Mutating a minibinder against lipid A 3-O-deacylase

Our target was lipid A 3-O-deacylase from Aliiroseovarius, with this sequence: MDGTLAVVFLLTGLIDMAVNYCDRGCMSAVWSGVRHTVSAGQLVFEADVIGQEAYYRLDAPVSFGPFRPAVGLSVDTHGDLWIGAGAVNEFTTAEGHAYAELSFMPGRWIRGETGPILGYPLEFRSGLEAGIYRENGDRVGVSLDHRSNGGLGRPNPGLETVLMRYSRQLQ

Our starting binder had 64 residues: MTEEELEELQQRKFDVLEAAAILQAVGDDDDPDPEELEAAREDFREKLRELIEYIEEVERRARQ

The predicted pose of the binder on its target:
Amino acid sequence: MDGTLAVVFLLTGLIDMAVNYCDRGCMSAVWSGVRHTVSAGQLVFEADVIGQEAYYRLDAPVSFGPFRPAVGLSVDTHGDLWIGAGAVNEFTTAEGHAYAELSFMPGRWIRGETGPILGYPLEFRSGLEAGIYRENGDRVGVSLDHRSNGGLGRPNPGLETVLMRYSRQLQ
Amino acid sequence: MTEEELEELQQRKFDVLEAAAILQAVGDDDDPDPEELEAAREDFREKLRELIEYIEEVERRARQ
């Protein structure tokens, strides 16, 4: 209803990069395994729950500094589709049991038959996730995602989702 | 694609993400400053153009 998460994503990512990554080149590649996330939750428009969303995200097997590329696809009960690409940055506790993660993903909105009018087909998705690691290395979390067109179109009402998330990284 | 080309591509992708995040922040304000919004829009377009041009250059090199 705002770009707060996008600002938080940028500021925390740049600070993390400056503190922890610039010794090796601030955006040097670090390889890992592909990570898959399945999510489901509630679609909120203008403060009302209007439906439910399923959201799948694929995180690349590489990070560049603090930023891990990702692509995502969501569908909801109004027939809306969103497909996007961007980056995520994860922060874990020292013990490695809990995490927080920020994401920012530009994407294309394709409105379903009964979907809300968001004002422009390009919708930026920003998100905050928090959760825990299971003993097998999987993540279980909850996220709040915000989509808006950033004033590229009118109206710009925004769209929120509250999601339960499950992630597995392959090797 | 060389490792240097891959890192440059990722930097240009991040430049687009940075511009887009700024645009979301400016455009989602309750009362956006029109000059600031237009500047953010222009920066986003420029970064996107630069990314597309770099992708086309890398593709051109690969076809040679």

Everything I say about structures and binding comes from computational prediction, and none of it was measured.

The first mutant changed binder leucine 6 to phenylalanine and phenylalanine 44 to tyrosine. Leu6, on the first helix, lay against target Phe64, and Phe44, on the second, against target Leu122 and Phe124. With both mutations built in, the target was predicted to find the binder a tighter partner. The new residues kept the same neighbors. Aromatic rings may have suited these greasy patches, though neither mutation could be credited alone. This became the parent sequence.

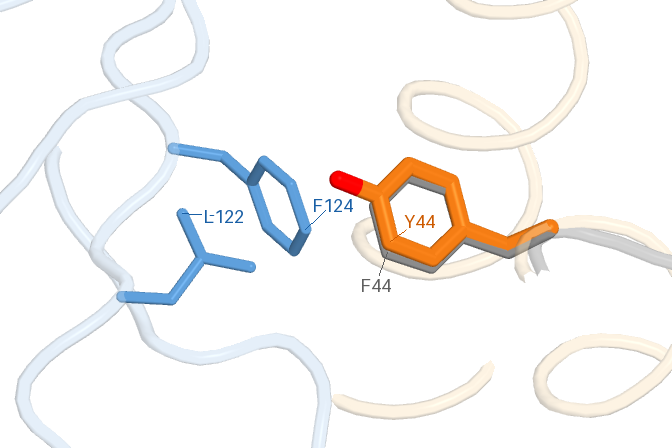
Binder phenylalanine 44 to tyrosine beside target Leu122 and Phe124, with the old side chain gray, the new one orange and target residues blue. Dashes in these pictures mark polar contacts in a single prediction; the text counts only contacts that most of the models share.

Next came glutamine 10 to isoleucine and leucine 23 to asparagine, both on the binder's first helix. Gln10 had touched target Phe64, and Leu23 target Phe124, Gly150 and Leu152. This mutant was expected to bind far more weakly than the parent sequence, which we kept. It could not be placed reliably on the target. A polar amide may have been a poor substitute for leucine among nonpolar neighbors.

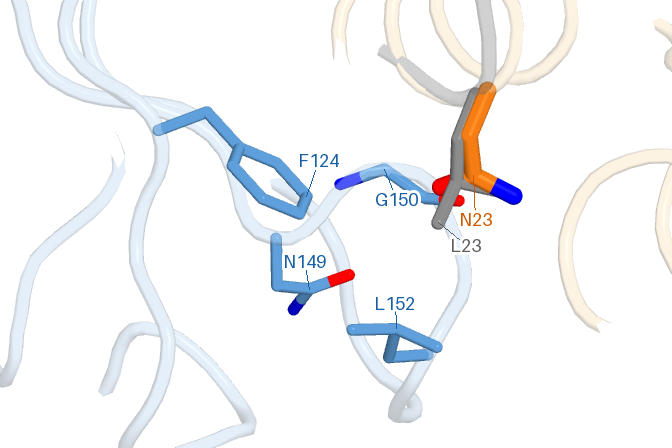
Binder leucine 23 to asparagine, overlaid on the parent pose near target Phe124, Gly150 and Leu152.

Binder phenylalanine 14 to alanine was then paired with leucine 23 to phenylalanine. Phe14, on the first helix, had rested on target Leu14, Met27 and Phe67, while Leu23 covered the patch around target Phe124. The prediction: greatly weakened binding, so the parent sequence stayed. No trustworthy complex emerged. Losing a ring at one site and crowding the other could each have hurt.

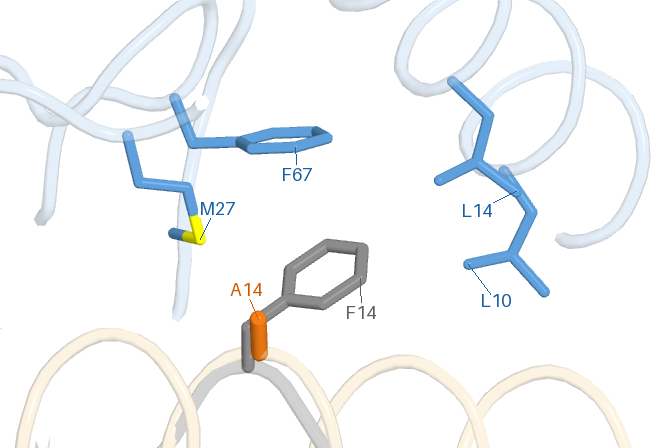
Binder phenylalanine 14 to alanine, overlaid on the parent pose near target Leu14, Met27 and Phe67.

At the same two contacts, another mutant took binder phenylalanine 14 to leucine and leucine 23 to alanine. Given this pair, the target was expected to find the binder a much looser partner, and we dropped it. Its position on the target was uncertain. Both side chains stayed hydrophobic but shrank, which suggested that greasiness without the right size was not enough.

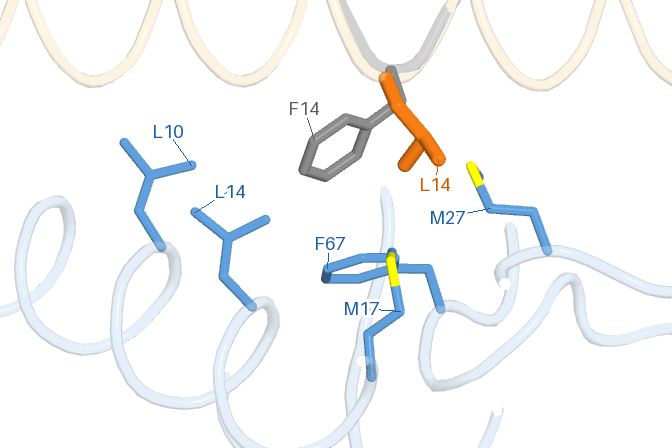
Binder phenylalanine 14 to leucine, overlaid on the parent pose near target Leu14, Met27 and Phe67.

Then came binder phenylalanine 6 to tyrosine and leucine 37 to lysine. Phe6 had leaned on target Phe64, and Leu37, on the second helix, had only grazed target Gly150 and Gly151. The mutant was predicted to show far weaker binding than the parent sequence and was set aside. With no dependable structure, I could not tell whether the added hydroxyl, the added charge or both were responsible.

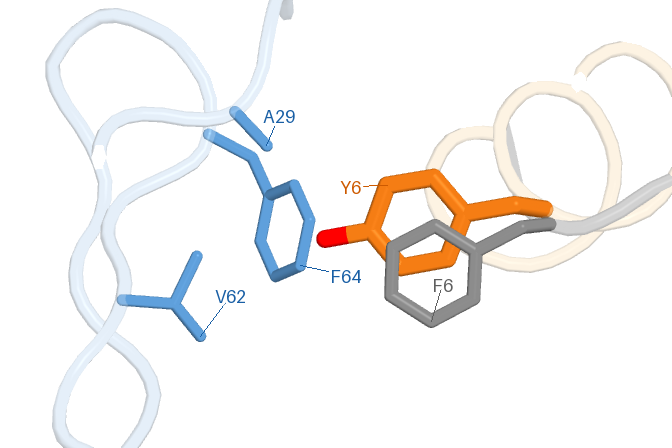
Binder phenylalanine 6 to tyrosine, overlaid on the parent pose near target Ala29, Val62 and Phe64.

The next pair was binder glutamine 10 to aspartate and phenylalanine 14 to glutamate. Gln10 had met target Phe64, and Phe14 target Leu14, Met27 and Phe67. The computed effect: a large loss of binding, and neither mutation was kept. No clear binding mode appeared. Carboxylates are costly to strip of water, and this nonpolar surface probably offered little in return.

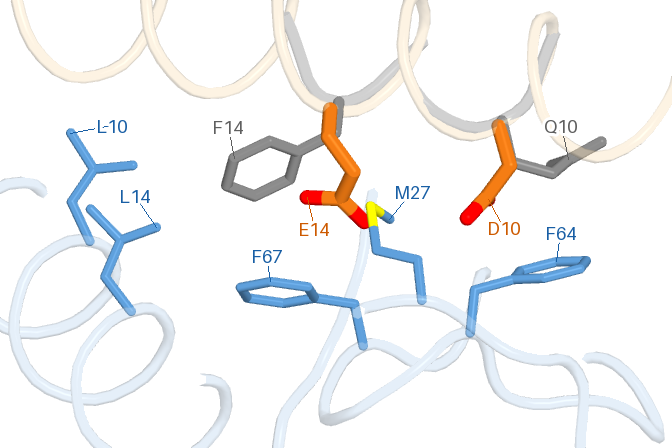
Binder phenylalanine 14 to glutamate and glutamine 10 to aspartate, overlaid on the parent pose near target Met27, Phe64 and Phe67.

A single mutation followed, glutamate 18 to phenylalanine, where the binder's first helix touched target Leu10. With this change, the target was predicted to find the binder a looser partner, so the parent sequence stood. The ring reached target Leu10 and Phe67, and binder Leu17 gained target Ala87 and Phe104. However, binder Phe14 traded target Leu14 for Phe64, and binder Gln24 lost its hydrogen bonds to target Ser126 and the Phe124 backbone. In this sequence, the extra packing may have cost too much in polar contacts farther along the helix.

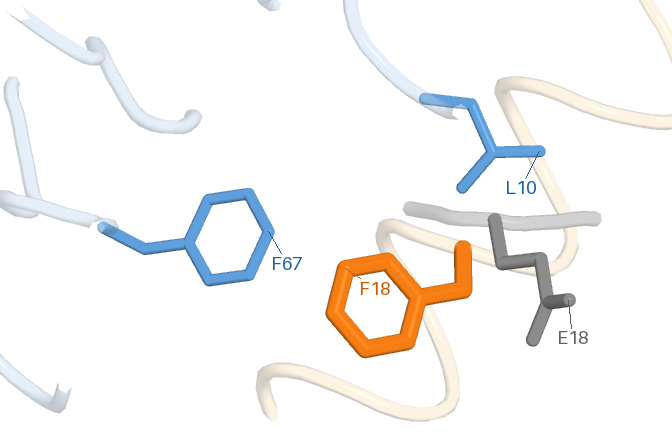
Binder glutamate 18 to phenylalanine beside target Leu10 and Phe67.

Also on the binder's first helix, alanine 25 went to glycine. The alanine had just brushed target Gly3 and Val7. This mutant was expected to show stronger binding than the parent sequence, and took its place. Glycine made the same faint contacts, while binder Ala21 gained contact with target Ala6. Removing the methyl group perhaps let the helix settle closer.

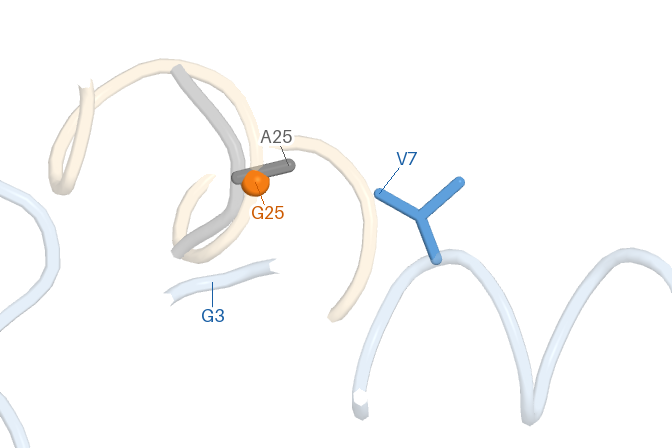
Binder alanine 25 to glycine beside target Gly3 and Val7.

Binder phenylalanine 14 to leucine then appeared with leucine 37 to tyrosine. Phe14 had sat against target Leu14, Met27 and Phe67, and Leu37 had skimmed target Gly150 and Gly151. The modelled result: much weaker binding, leaving the parent sequence in place. The complex was poorly defined. Both mutants with leucine at binder position 14 had now fared badly, hinting that the ring mattered, although each carried a second mutation.

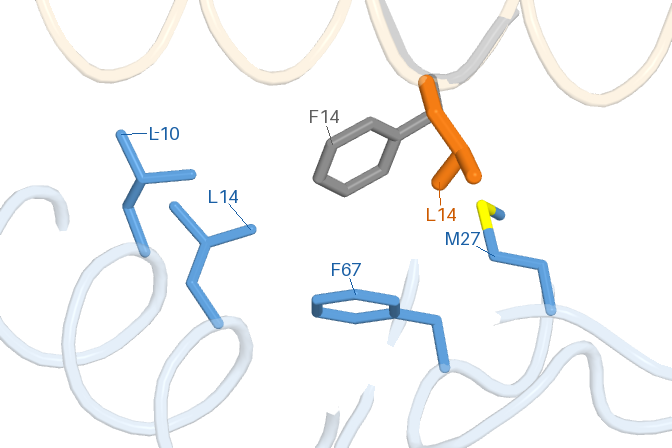
Binder phenylalanine 14 to leucine, overlaid on the parent pose near target Leu10, Leu14, Met27 and Phe67.

Next was alanine 20 to methionine, where the binder's first helix faced target Phe104 and Phe124. With methionine there, the target was expected to find the binder a far looser partner, and we kept alanine. No convincing placement was found. Most likely the helix lay so close to those rings that a long side chain had nowhere to go.

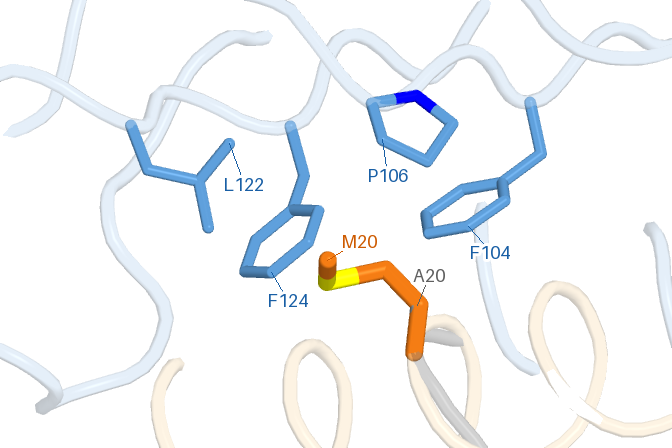
Binder alanine 20 to methionine, overlaid on the parent pose near target Phe104 and Phe124.

Another mutant combined binder phenylalanine 6 to glutamine with alanine 21 to valine. Phe6 had contacted target Phe64, and Ala21, farther along the same helix, target Ala6, Leu10 and Phe104. Its predicted binding fell far below that of the parent sequence, and it was discarded. Its contacts could not be read with confidence. Branched valine may have crowded a close fit, or glutamine may have given up useful aromatic packing.

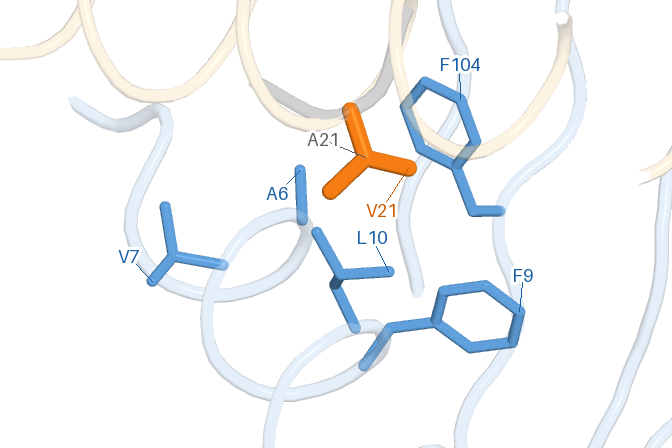
Binder alanine 21 to valine, overlaid on the parent pose near target Ala6, Leu10 and Phe104.

Then binder phenylalanine 14 went to tyrosine alone, at its contact with target Leu14, Met27 and Phe67. The prediction: sharply weakened binding, so phenylalanine stayed. Tyrosine touched target Met27, Phe64, Phe67 and Ala87 and hydrogen bonded to the Phe67 backbone, but lost target Leu14. My inference was that the new bond did not repay the cost of burying a hydroxyl and shifting the ring.

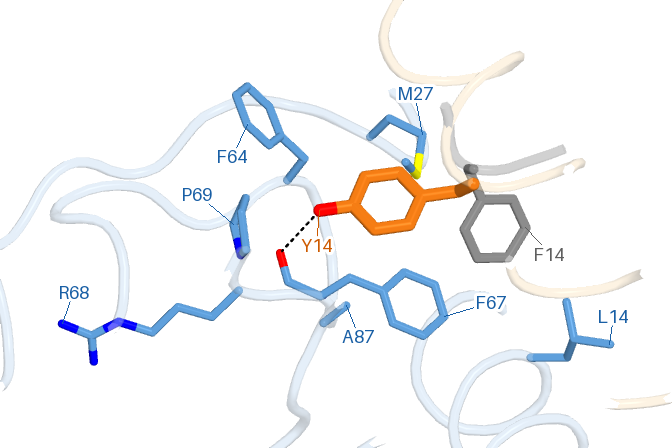
Binder phenylalanine 14 to tyrosine among target Leu14, Met27, Phe64, Phe67 and Ala87.

Binder glutamate 18 to arginine came with alanine 21 to aspartate. Both old residues had touched target Leu10, and Ala21 also target Ala6 and Phe104. With these built in, the target was predicted to find the binder a much looser partner, and neither went forward. There was no reliable structure to inspect. I suspected the charge in alanine's snug, nonpolar site, though arginine could also have contributed.

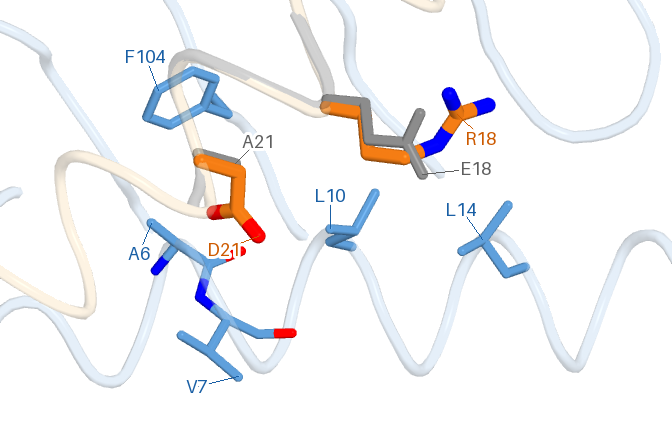
Binder alanine 21 to aspartate and glutamate 18 to arginine, overlaid on the parent pose near target Ala6, Leu10 and Phe104.

The following mutant took binder alanine 21 to methionine and arginine 41 to tyrosine. Ala21 had faced target Ala6, Leu10 and Phe104, while Arg41, on the second helix, lay along target Leu152 and hydrogen bonded to the Gly151 backbone. The mutant was expected to bind far more weakly than the parent sequence, which we retained. Its placement was unresolved. Crowding at one site and a lost hydrogen bond at the other were both plausible causes.

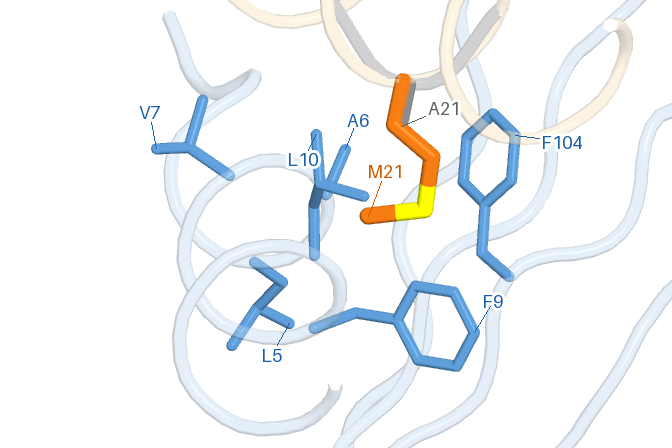
Binder alanine 21 to methionine, overlaid on the parent pose near target Ala6, Leu10 and Phe104.

Binder arginine 41 to alanine then changed only the residue that met target Gly151 and Leu152. The computed effect: greatly weakened binding, so arginine remained. No credible complex was obtained. Arginine itself therefore seemed to matter, probably because alanine could neither reach the target's loop nor offer it a side-chain hydrogen bond.

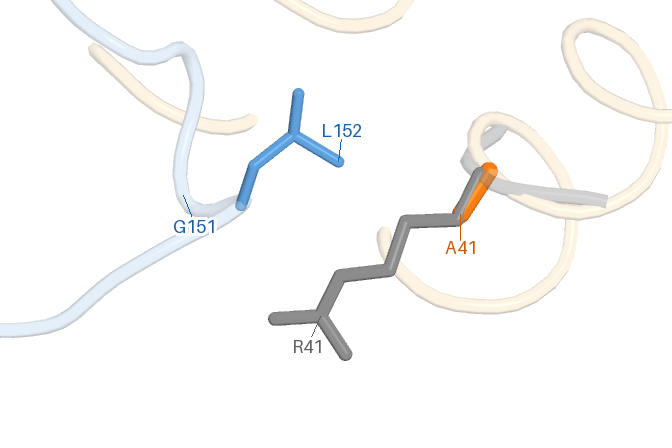
Binder arginine 41 to alanine, overlaid on the parent pose near target Gly151 and Leu152.

Next, binder glutamine 10 to arginine was paired with glutamate 18 to phenylalanine. The old residues had touched target Phe64 and Leu10, respectively. With both mutations, the target was predicted to find the binder a tighter partner, and this became the parent sequence. Arg10 stayed against target Phe64, and Phe18 spanned target Leu10 and Phe67. Binder Phe14 again exchanged target Leu14 for Phe64, which binder Phe6 let go, but this time binder Gln24 lost no hydrogen bonds. The value of Phe18 apparently depended on context, perhaps on Arg10, on the Gly25 acquired since its earlier test, or on both.

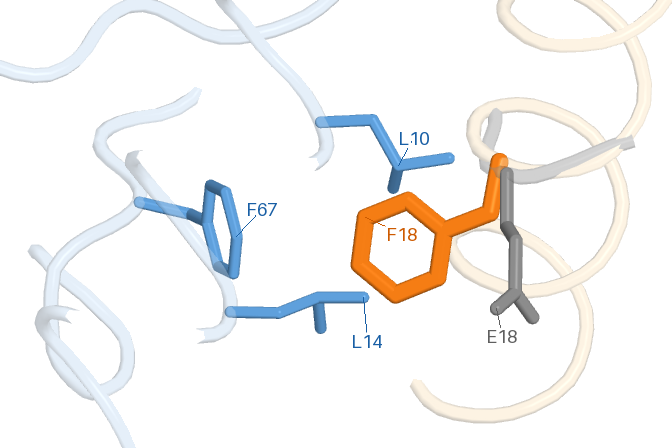
Binder glutamate 18 to phenylalanine beside target Leu10, Leu14 and Phe67.

Then came lysine 13 to valine, on the binder's first helix, where lysine had made no lasting contact with the target. This mutant was expected to show stronger binding than the parent sequence, and was adopted. Valine made no lasting contact either, but binder Phe6 regained target Phe64, and binder Arg10 hydrogen bonded to the backbone of target Met27. The effect was presumably indirect, since valine's own contacts did not explain it.

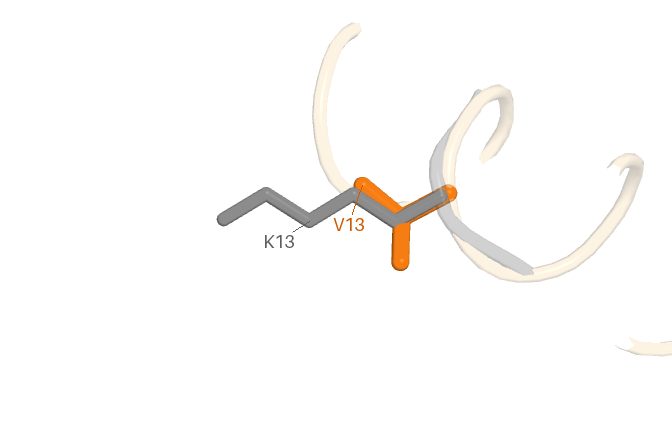
Binder lysine 13 to valine, with no target residue near enough to be drawn.

That mutant was the best overall, with a confidently modelled interface and predicted binding far stronger than at the start. It carried Phe6, Arg10, Val13, Phe18, Gly25 and Tyr44, giving this sequence: MTEEEFEELRQRVFDVLFAAAILQGVGDDDDPDPEELEAAREDYREKLRELIEYIEEVERRARQ

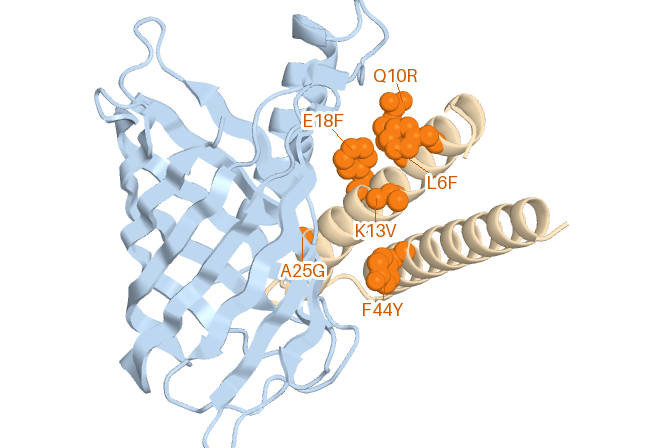
The whole final complex, with the target pale blue, the binder pale orange and side chains that differ from the start as orange spheres.

So what did this target want? The predictions favored a largely hydrophobic face on the binder's first helix. Binder Phe6, Arg10 and Phe14 gathered around target Phe64, and Phe18 covered target Leu10, Leu14 and Phe67, though it was favored only alongside Arg10 and Gly25. Binder Leu17 lay on target Phe104 and Pro106, while binder Leu23 and the second helix's Tyr44 met target Phe124. Between these larger side chains, the binder did best with small ones, alanine at 20 and 21 and glycine at 25, and away from the contacts valine was preferred to lysine at 13.

The favored designs also kept their polar anchors. Binder Gln24 hydrogen bonded to target Ser126, Ser148 and the Phe124 backbone, and binder Asp28 to target His146, Ser148 and Asn156, though neither was tested by mutation. Binder Arg41 appeared worth keeping, even though it was not among the final model's main contacts.

The clearest things to avoid in the binder, by these predictions, were a hydroxyl on the ring at 14, bulk at 20 and trimming Arg41 to alanine. Other replacements at 14, and all those tried at 21 and 23, also fared badly, but always in pairs, so those warnings were less certain.